Client: My target is a glycosyltransferase from an unclassified Vibrio, possibly just one domain of it.

Target sequence: VLYWGHHYTVSISEKVQEELVKFMPRYQHKYRVVHNGVDLNRFPMTAKQAHDLSEKATINIGMVGRLHEHKDHETLIHAIAKLPECYHLHLAGDGERKASLQRLAQSLNVLSRVHFHGVVSDIPLFLSDMDIYVQSSHVEGFGLAAVEAMAAGLPVLSSDVPGLDEVTGSSEYLFEVGDSNLLAQKVAELCED

Starting minibinder: SPSRRERRTFYSLLRALVKLMMREIPGFTEEEAERILRILIRLGMSPYEIFETVREIVEIFSQ

Predicted starting complex, target first:
């Protein structure tokens, strides 16, 4: 976060700094750090790449994170297998578990509905194509990926672990770690509303 | 006009961001975190812009 390169970006940053100095002057010495500019030509919530009222034939569930054992993507794949064929899973990230997750999806006959995107450079764009975000992790520090999905306007379902339960806040949007049946049930309930 | 789900998601975001600031910035109070969020909302920032701004604030203020 070092530089504001566009006039709109600089204007937003200066206005934020002016207000912060006004209300919290004790942090004034920290406000001089130049922030990275937000590229206003990338409007994450206005980019409707696959957005069309008629496209509701497919429900896209997303998760962002390294394909690591502690993220428990297996629970998501098992949940997809319990949902109708219109439900698709999209995994943004890479890792040592990729091959085993592909084999699991194949053994459950859902490989065509589980999409491995690799490392995604434009997370806002990725999230803009999703309908639901799920964080199935066994361990999380704070759950920034889940918070980012909230910022993208997505409903978030999270495993009931420290960090994620605090961020999620409501038991109706939590599922027990590893419980693919409950996860599938909660996904379906979100789509009925 | 925002749906009930959209409002819930936004409030969940704000609550999570208060917790993030309090956790990562030593001595930061809930009142200070809420005031920052109210400023950003008053400036007309989108939810994603608010998220990015708070992440930058945390990075700077936590050193």
């Amino acid at each position: 976060v070092l530089y504001w390169g566009h006039h709109y970006t600089v204007s937003i940053s200066e206005k934020v700094q002016e207000e912060l100095v006004k209300f919290m002057p004790r942090y004034q010495h920290k406000y001089r750090v130049v922030h990275n500019g937000v590229d206003l030509n990338r409007f994450p919530m206005t980019a409707k790449q696959a957005h069309d009222l008629s496209e509701k034939a497919t429900i896209n569930i997303g998760m962002v994170g390294r394909l690591h054992e502690h993220k428990d993507h297996e629970t998501l794949i098992h949940a997809i297998a319990k949902l109708p064929e219109c439900y698709h899973l999209h995994l943004a990230g890479d890792g040592e578990r990729k091959a085993s997750l592909q084999r699991l999806a194949q053994s459950l006959n859902v490989l065509s509905r589980v999409h491995f995107h690799g490392v995604v450079s434009d997370i806002p764009l990725f999230l803009s194509d999703m309908d639901i975000y799920v964080q199935s992790s066994h361990v999380e520090g704070f759950g920034l990926a889940a918070v980012e999905a909230m910022a993208a306007g997505l409903p978030v379902l999270s495993s009931d672990v420290p960090g994620l339960d605090e961020v999620t806040g409501s038991s109706e949007y939590l599922f027990e770690v590893g419980d693919s049946n409950l996860l599938a049930q909660k996904v379906a309930e979100l789509c009925e509303d | 006009s925002p749906s009930r789900r959209e409002r819930r998601t936004f409030y969940s975001l704000l609550r999570a961001l208060v917790k993030l600031m309090m956790r990562e910035i030593p001595g930061f109070t809930e009142e200070e975190a809420e005031r920052i969020l109210r400023i950003l909302i008053r400036l007309g920032m989108s939810p994603y812009e608010i998220f990015e701004t708070v992440r930058e604030i945390v990075e700077i203020f936590s050193q």

How does the binder sit?

Consultant: All the structures and outcomes here are computed, not measured. The binder has three helices. Helix 1 runs along the target's F142, V147, M150 and P155. Helix 2 lies against the target helix carrying V16 and F23. Helix 3 meets the target's E148 and A151, and its far end reaches the target's Y27 and K30. This is our working design until a round improves on it.

Client: So if I introduce I60L, does predicted binding go down?

Consultant: No, it is predicted to hold steady. Near the end of helix 3, I60 rests against the target's K30 and V33, whereas leucine meets the target's R32. A similarly sized hydrophobic side chain seems to serve equally well. The working design keeps I60.

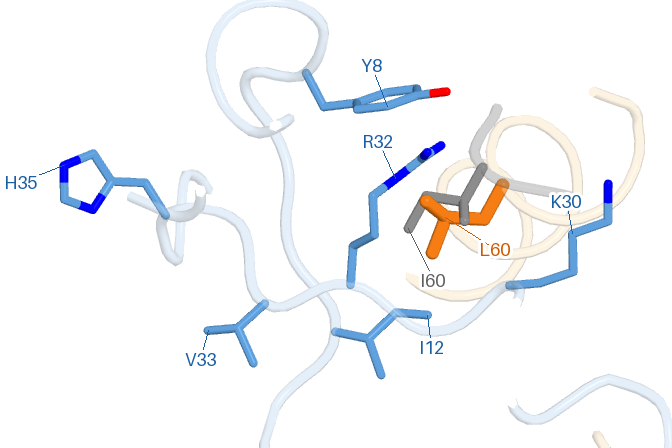
I60L near target K30, R32 and V33, with the old side chain gray, the new one orange and target residues blue. Only one of the repeated predictions is pictured each time, with dashes for its possible hydrogen bonds; the discussion ignores those that don't recur across predictions.

Client: My colleague expects Y48F to bind more poorly than the working design. Is that true?

Consultant: Yes, the prediction agrees. Y48 on helix 3 nestles against the target's P124, A151 and A152 and hydrogen-bonds to its E148. Phenylalanine keeps much of the packing but lacks the hydroxyl for that bond, which probably explains the drop. Y48 stays.

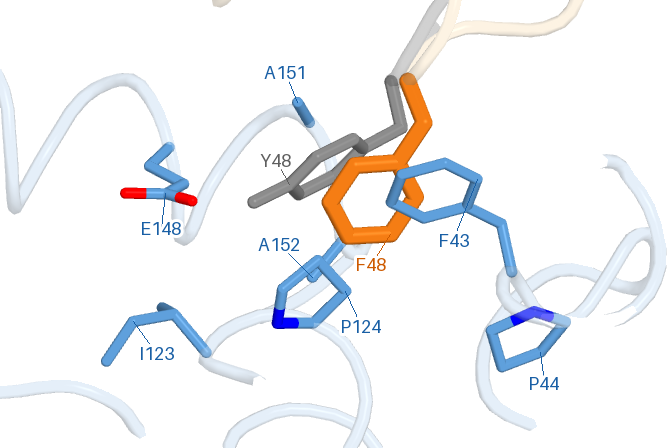
Y48F among target P124, E148, A151 and A152.

Client: Do L43F and F51L together improve complementarity at the interface?

Consultant: No, predicted binding worsens greatly. On helix 2, F43 keeps the target's K15 and V16 and adds its E19. On helix 3, L51 still touches the target's V147, E148 and A151, but binder Y48 loses its hydrogen bond. Leucine may underfill this patch, or the new ring may crowd helix 2; the round cannot separate them. Neither is kept.

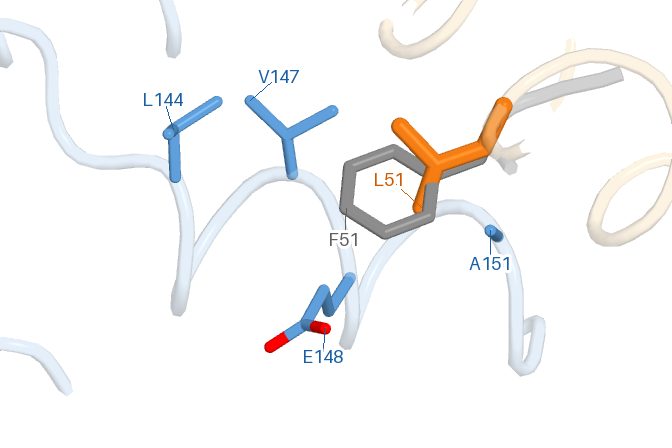
F51L beside target L144, V147, E148 and A151.

Client: Could you check whether F51D with F61D gives the target a stronger partner?

Consultant: No, a far weaker one is predicted. Both rings belong to helix 3, with F51 covering the target's V147 and A151, and F61 its Y27, K30 and Y31. The variant cannot be placed reliably, so its contacts are unknown. Plausibly, aspartate at 51 sacrifices hydrophobic packing and repels the target's E148. Both mutations are dropped.

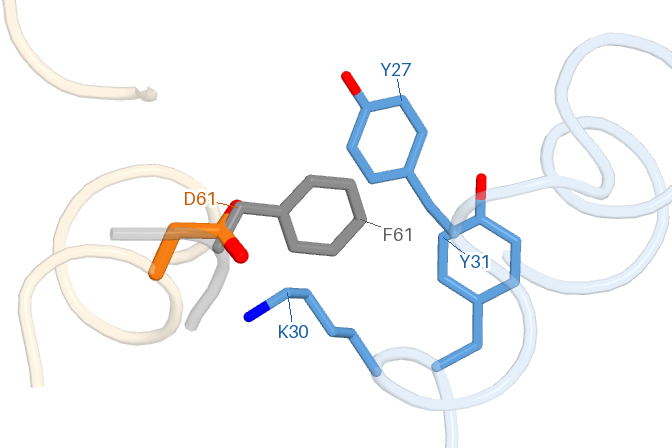
F61D near target Y27, K30 and Y31, with the variant laid onto the earlier pose.

Client: If L20I were made in the binder, would binding suffer?

Consultant: Yes, it is expected to suffer. This helix 1 leucine lies against the target's F142 and L144, and isoleucine trades both for its V147. Branching next to the backbone may put the bulk in a less useful place. Leucine stays.

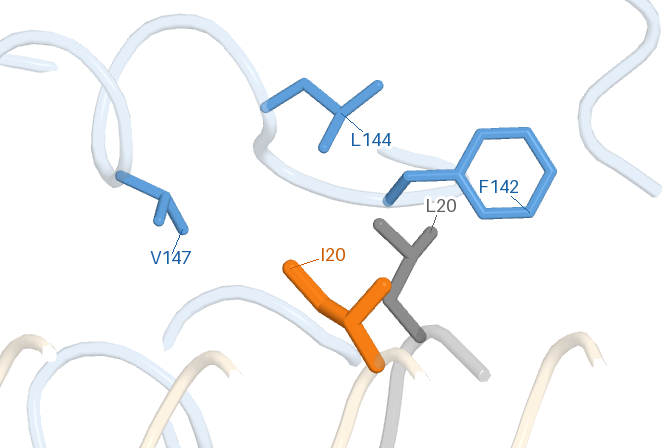
L20I with target F142, L144 and V147.

Client: Is the variant with L13Q and E32Y predicted to be the better binder?

Consultant: No, it is predicted to be far worse, with no dependable placement on the target. L13 on helix 1 covers the target's M150 and A151, while E32 on helix 2 forms a salt bridge with its R26. A polar amide probably suits that hydrophobic patch poorly, and tyrosine cannot form the bridge, so either could contribute. We keep neither.

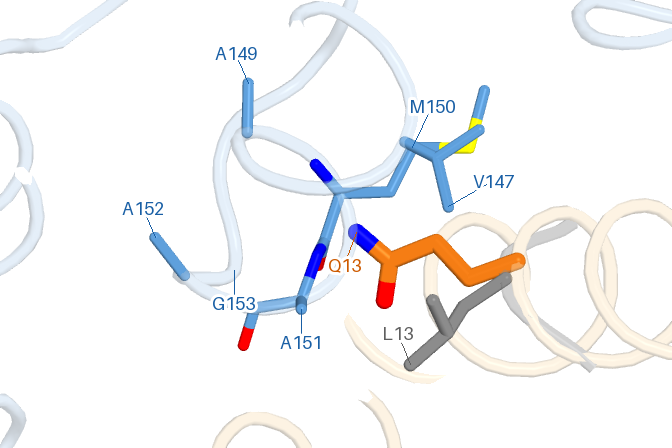
L13Q near target V147, M150 and A151, with the variant laid onto the earlier pose.

Client: So if I introduce E6Q and L20Y, does predicted binding go down?

Consultant: No, it goes up in the prediction. Early in helix 1, E6 has no lasting contact, and glutamine just grazes the target's K48 and A50. Y20 meets the target's F142 and L144 as leucine does, perhaps covering them more fully with its ring. Neither mutation can take sole credit, and both enter the working design.

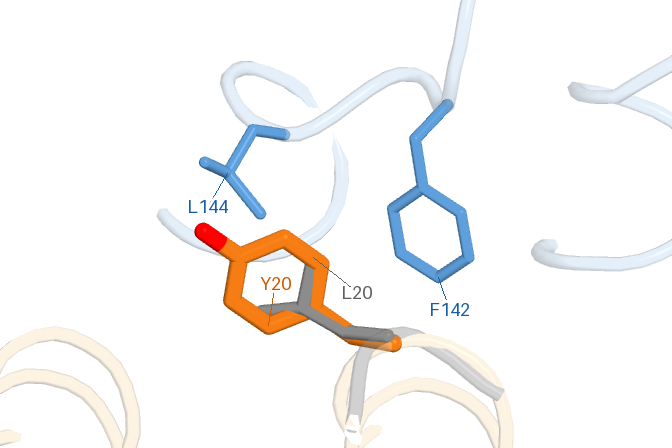
L20Y beside target F142 and L144.

Client: Is it true, as my colleague expects, that R8L with R23P binds more poorly than this working design?

Consultant: Yes, predicted binding is weaker, and the binder shifts. In helix 1, R8 hydrogen-bonds to the target's Y173, whereas leucine only leans on it and on target S170. R23 bonds to the backbone of target G141 and touches target F142. Proline loses both contacts and may also distort the helix. Both arginines stay.

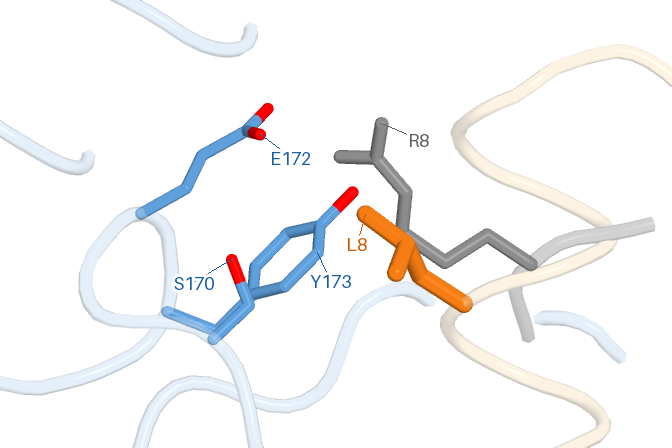
R8L near target S170, E172 and Y173.

Client: Do R8Q and L13Y improve the fit to the target?

Consultant: No, computed binding falls sharply. Q8 swaps the hydrogen bond to target Y173 for one to the backbone of target V156. Y13 keeps the target's M150 and A151 and adds its V147, while binder S12 loses touch with M150. Burying a hydroxyl against this nonpolar surface could be costly, though the pair leaves the cause open. Neither is kept.

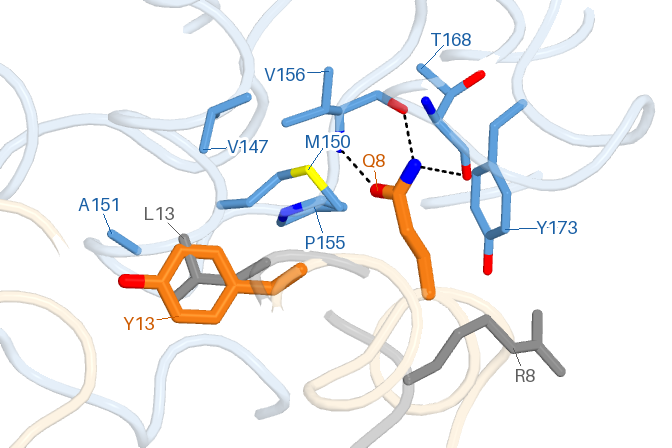
R8Q and L13Y with target V147, M150, A151, V156 and Y173.

Client: Could you check whether I60A with F61A makes a stronger partner than the working design?

Consultant: No, an equivalent one is predicted. I60 touches the target's K30 and R32, and F61 its Y27, K30 and Y31, while neither alanine holds a contact. The end of helix 3 therefore seems to contribute little, which points to F51D as the likelier problem in the aspartate pair. The working design is unchanged.

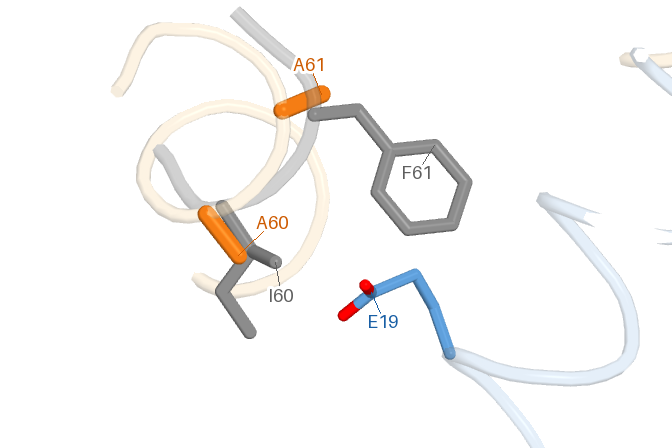
I60A and F61A with target E19, the old binder laid onto the new pose.

Client: If E32L were made, would binding suffer?

Consultant: No, it is expected to hold steady. Glutamate touches the target's M24 and pairs with its R26, whereas leucine settles against its F23. The salt bridge looks replaceable, which casts more suspicion on L13Q in its pairing with E32Y. E32 stays.

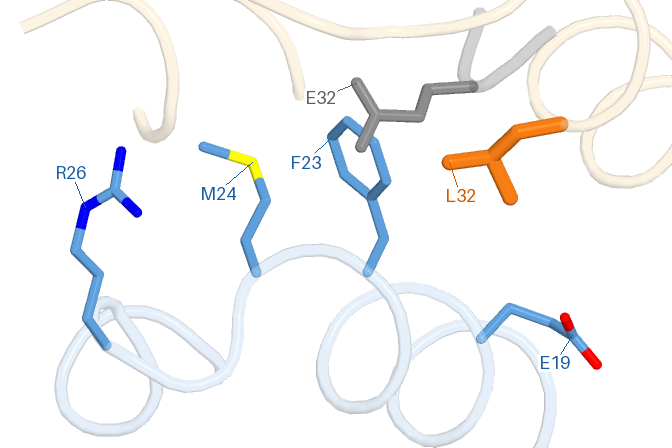
E32L among target E19, F23, M24 and R26.

Client: Is I60V predicted to be the better binder here?

Consultant: No, it is predicted to be comparable. The shorter valine keeps the target's K30 and lets go of its R32, consistent with the tolerance of leucine and alanine here. We keep I60.

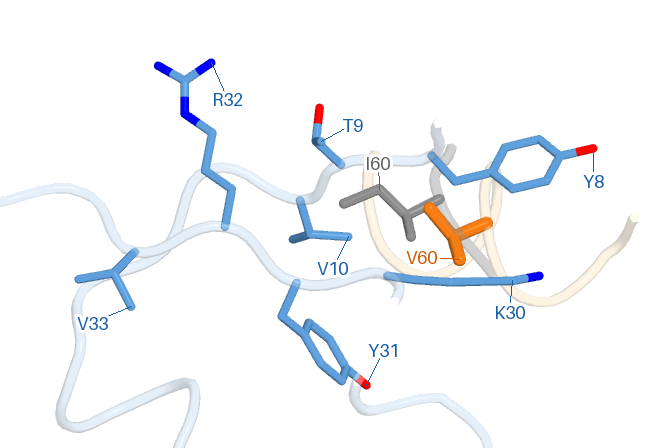
I60V near target K30, Y31, R32 and V33.

Client: So if I introduce T9I, does predicted binding go down?

Consultant: No, it is predicted to rise. T9 on helix 1 touches the target's M150 and G153, and isoleucine extends that contact to its L154 and P155. Binder Q6 also gains a hydrogen bond to the backbone of target G153. A larger, wholly nonpolar side chain likely matches this hydrophobic surface better. T9I joins the working design.

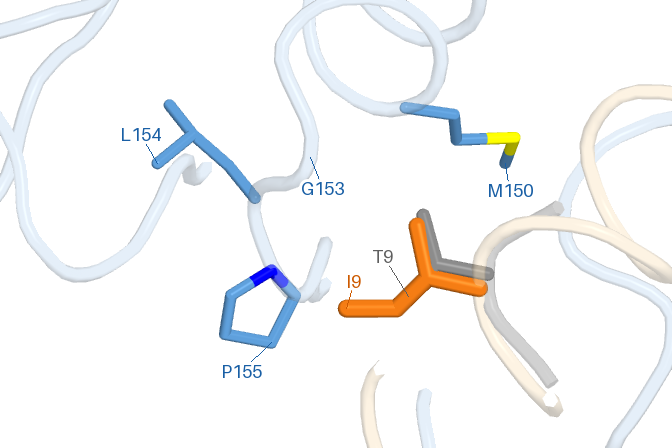
T9I against target M150, G153, L154 and P155.

Client: My colleague expects Y48I to bind more poorly than the working design. What is your opinion?

Consultant: The prediction sides with your colleague. Isoleucine retains the target's A151 and A152 but loses its P124 and the hydrogen bond to its E148. Together with Y48F, this suggests that the site favors tyrosine's long reach and terminal hydroxyl. Y48 stays.

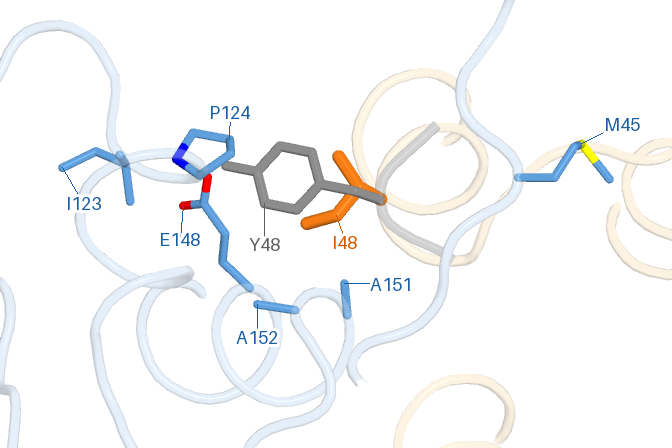
Y48I with target P124, E148, A151 and A152.

Client: Does L13F improve complementarity at the interface?

Consultant: No, predicted binding is about the same. Phenylalanine keeps the target's M150 and A151 and adds its V147, without evident benefit. Since a ring is tolerated, polarity is a likelier difficulty than size for glutamine and tyrosine here, though each comes paired with another mutation. L13 stays.

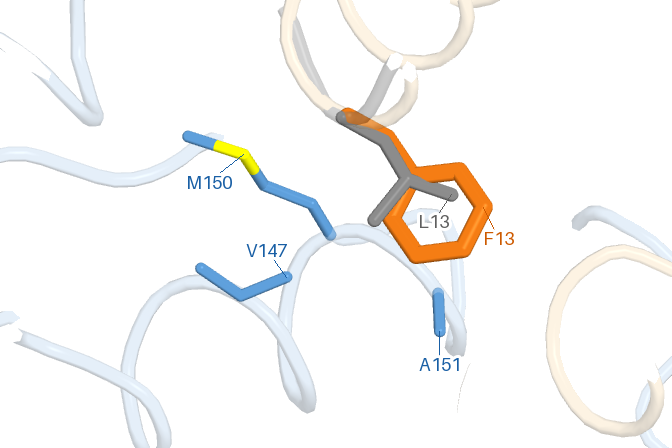
L13F beside target V147, M150 and A151.

Client: Could you check whether S12M with Y20L gives the target a stronger partner?

Consultant: No, the computed partner is equivalent. On helix 1, S12 touches the target's M150, and methionine also reaches its T168 and Y173. Leucine at 20 still meets the target's F142 and L144. A gain may offset a loss, or both mutations may be neutral, so tyrosine's own contribution remains uncertain. Neither is adopted.

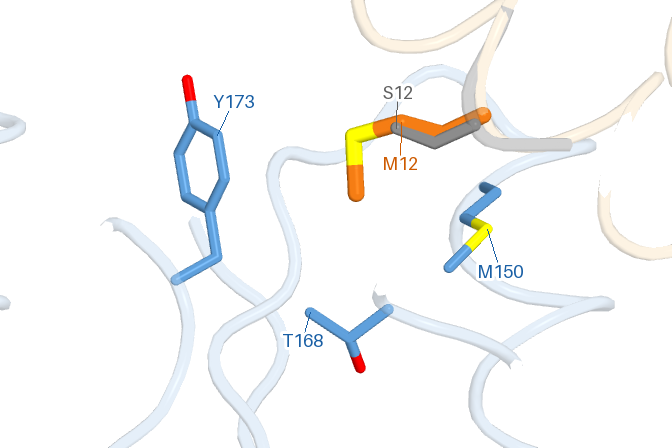
S12M with target M150, T168 and Y173.

Client: If R8E were made, would binding suffer?

Consultant: No, it is predicted to hold. Arginine's hydrogen bond to the target's Y173 gives way to a glancing contact. Tolerance of a charge reversal suggests that R23P and L13Y are the more damaging members of their pairs, although different replacements at 8 need not behave alike. R8 stays.

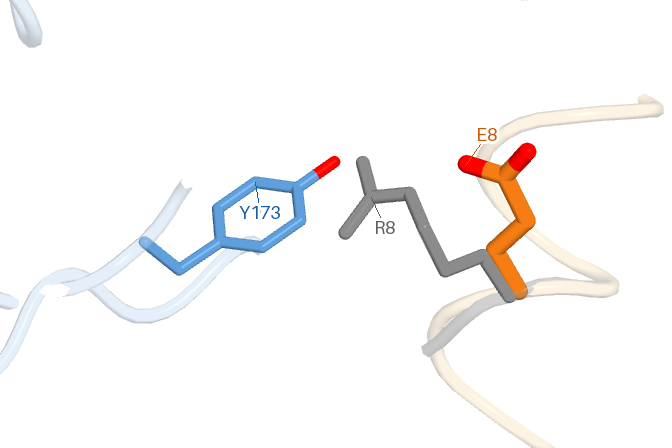
R8E beside target Y173.

Client: Which design ranks best overall?

Consultant: The one carrying E6Q, T9I and L20Y, which has a confidently modelled interface and is predicted to bind far better than the start.

Its sequence: SPSRRQRRIFYSLLRALVKYMMREIPGFTEEEAERILRILIRLGMSPYEIFETVREIVEIFSQ

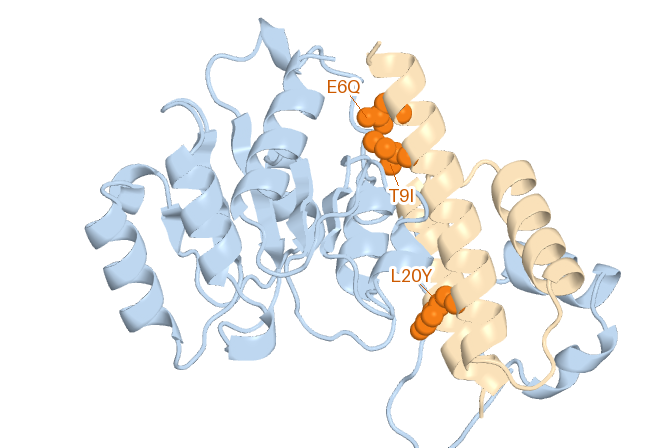
The final complex, with the target pale blue, the binder pale orange and the side chains changed by E6Q, T9I and L20Y as orange spheres.

Client: What does this target want from a binder?

Consultant: The predictions favor hydrophobic cover from helices 1 and 3 over the target's surface from F142 to P155. The clearest binder preferences are isoleucine over threonine at 9, and tyrosine at 48, where it can hydrogen-bond to the target's E148. Position 13 takes leucine or phenylalanine. Position 20 takes leucine or tyrosine, with the best design pairing tyrosine there with glutamine at 6. Paired mutations suggest, less firmly, keeping F51 and R23.

The predictions disfavor isoleucine at binder position 20, phenylalanine or isoleucine at 48, and probably polar groups at 13, smaller or acidic side chains at 51, and proline at 23. Positions 8, 32, 60 and 61 can give up contacts at little predicted cost, so they offer the most freedom.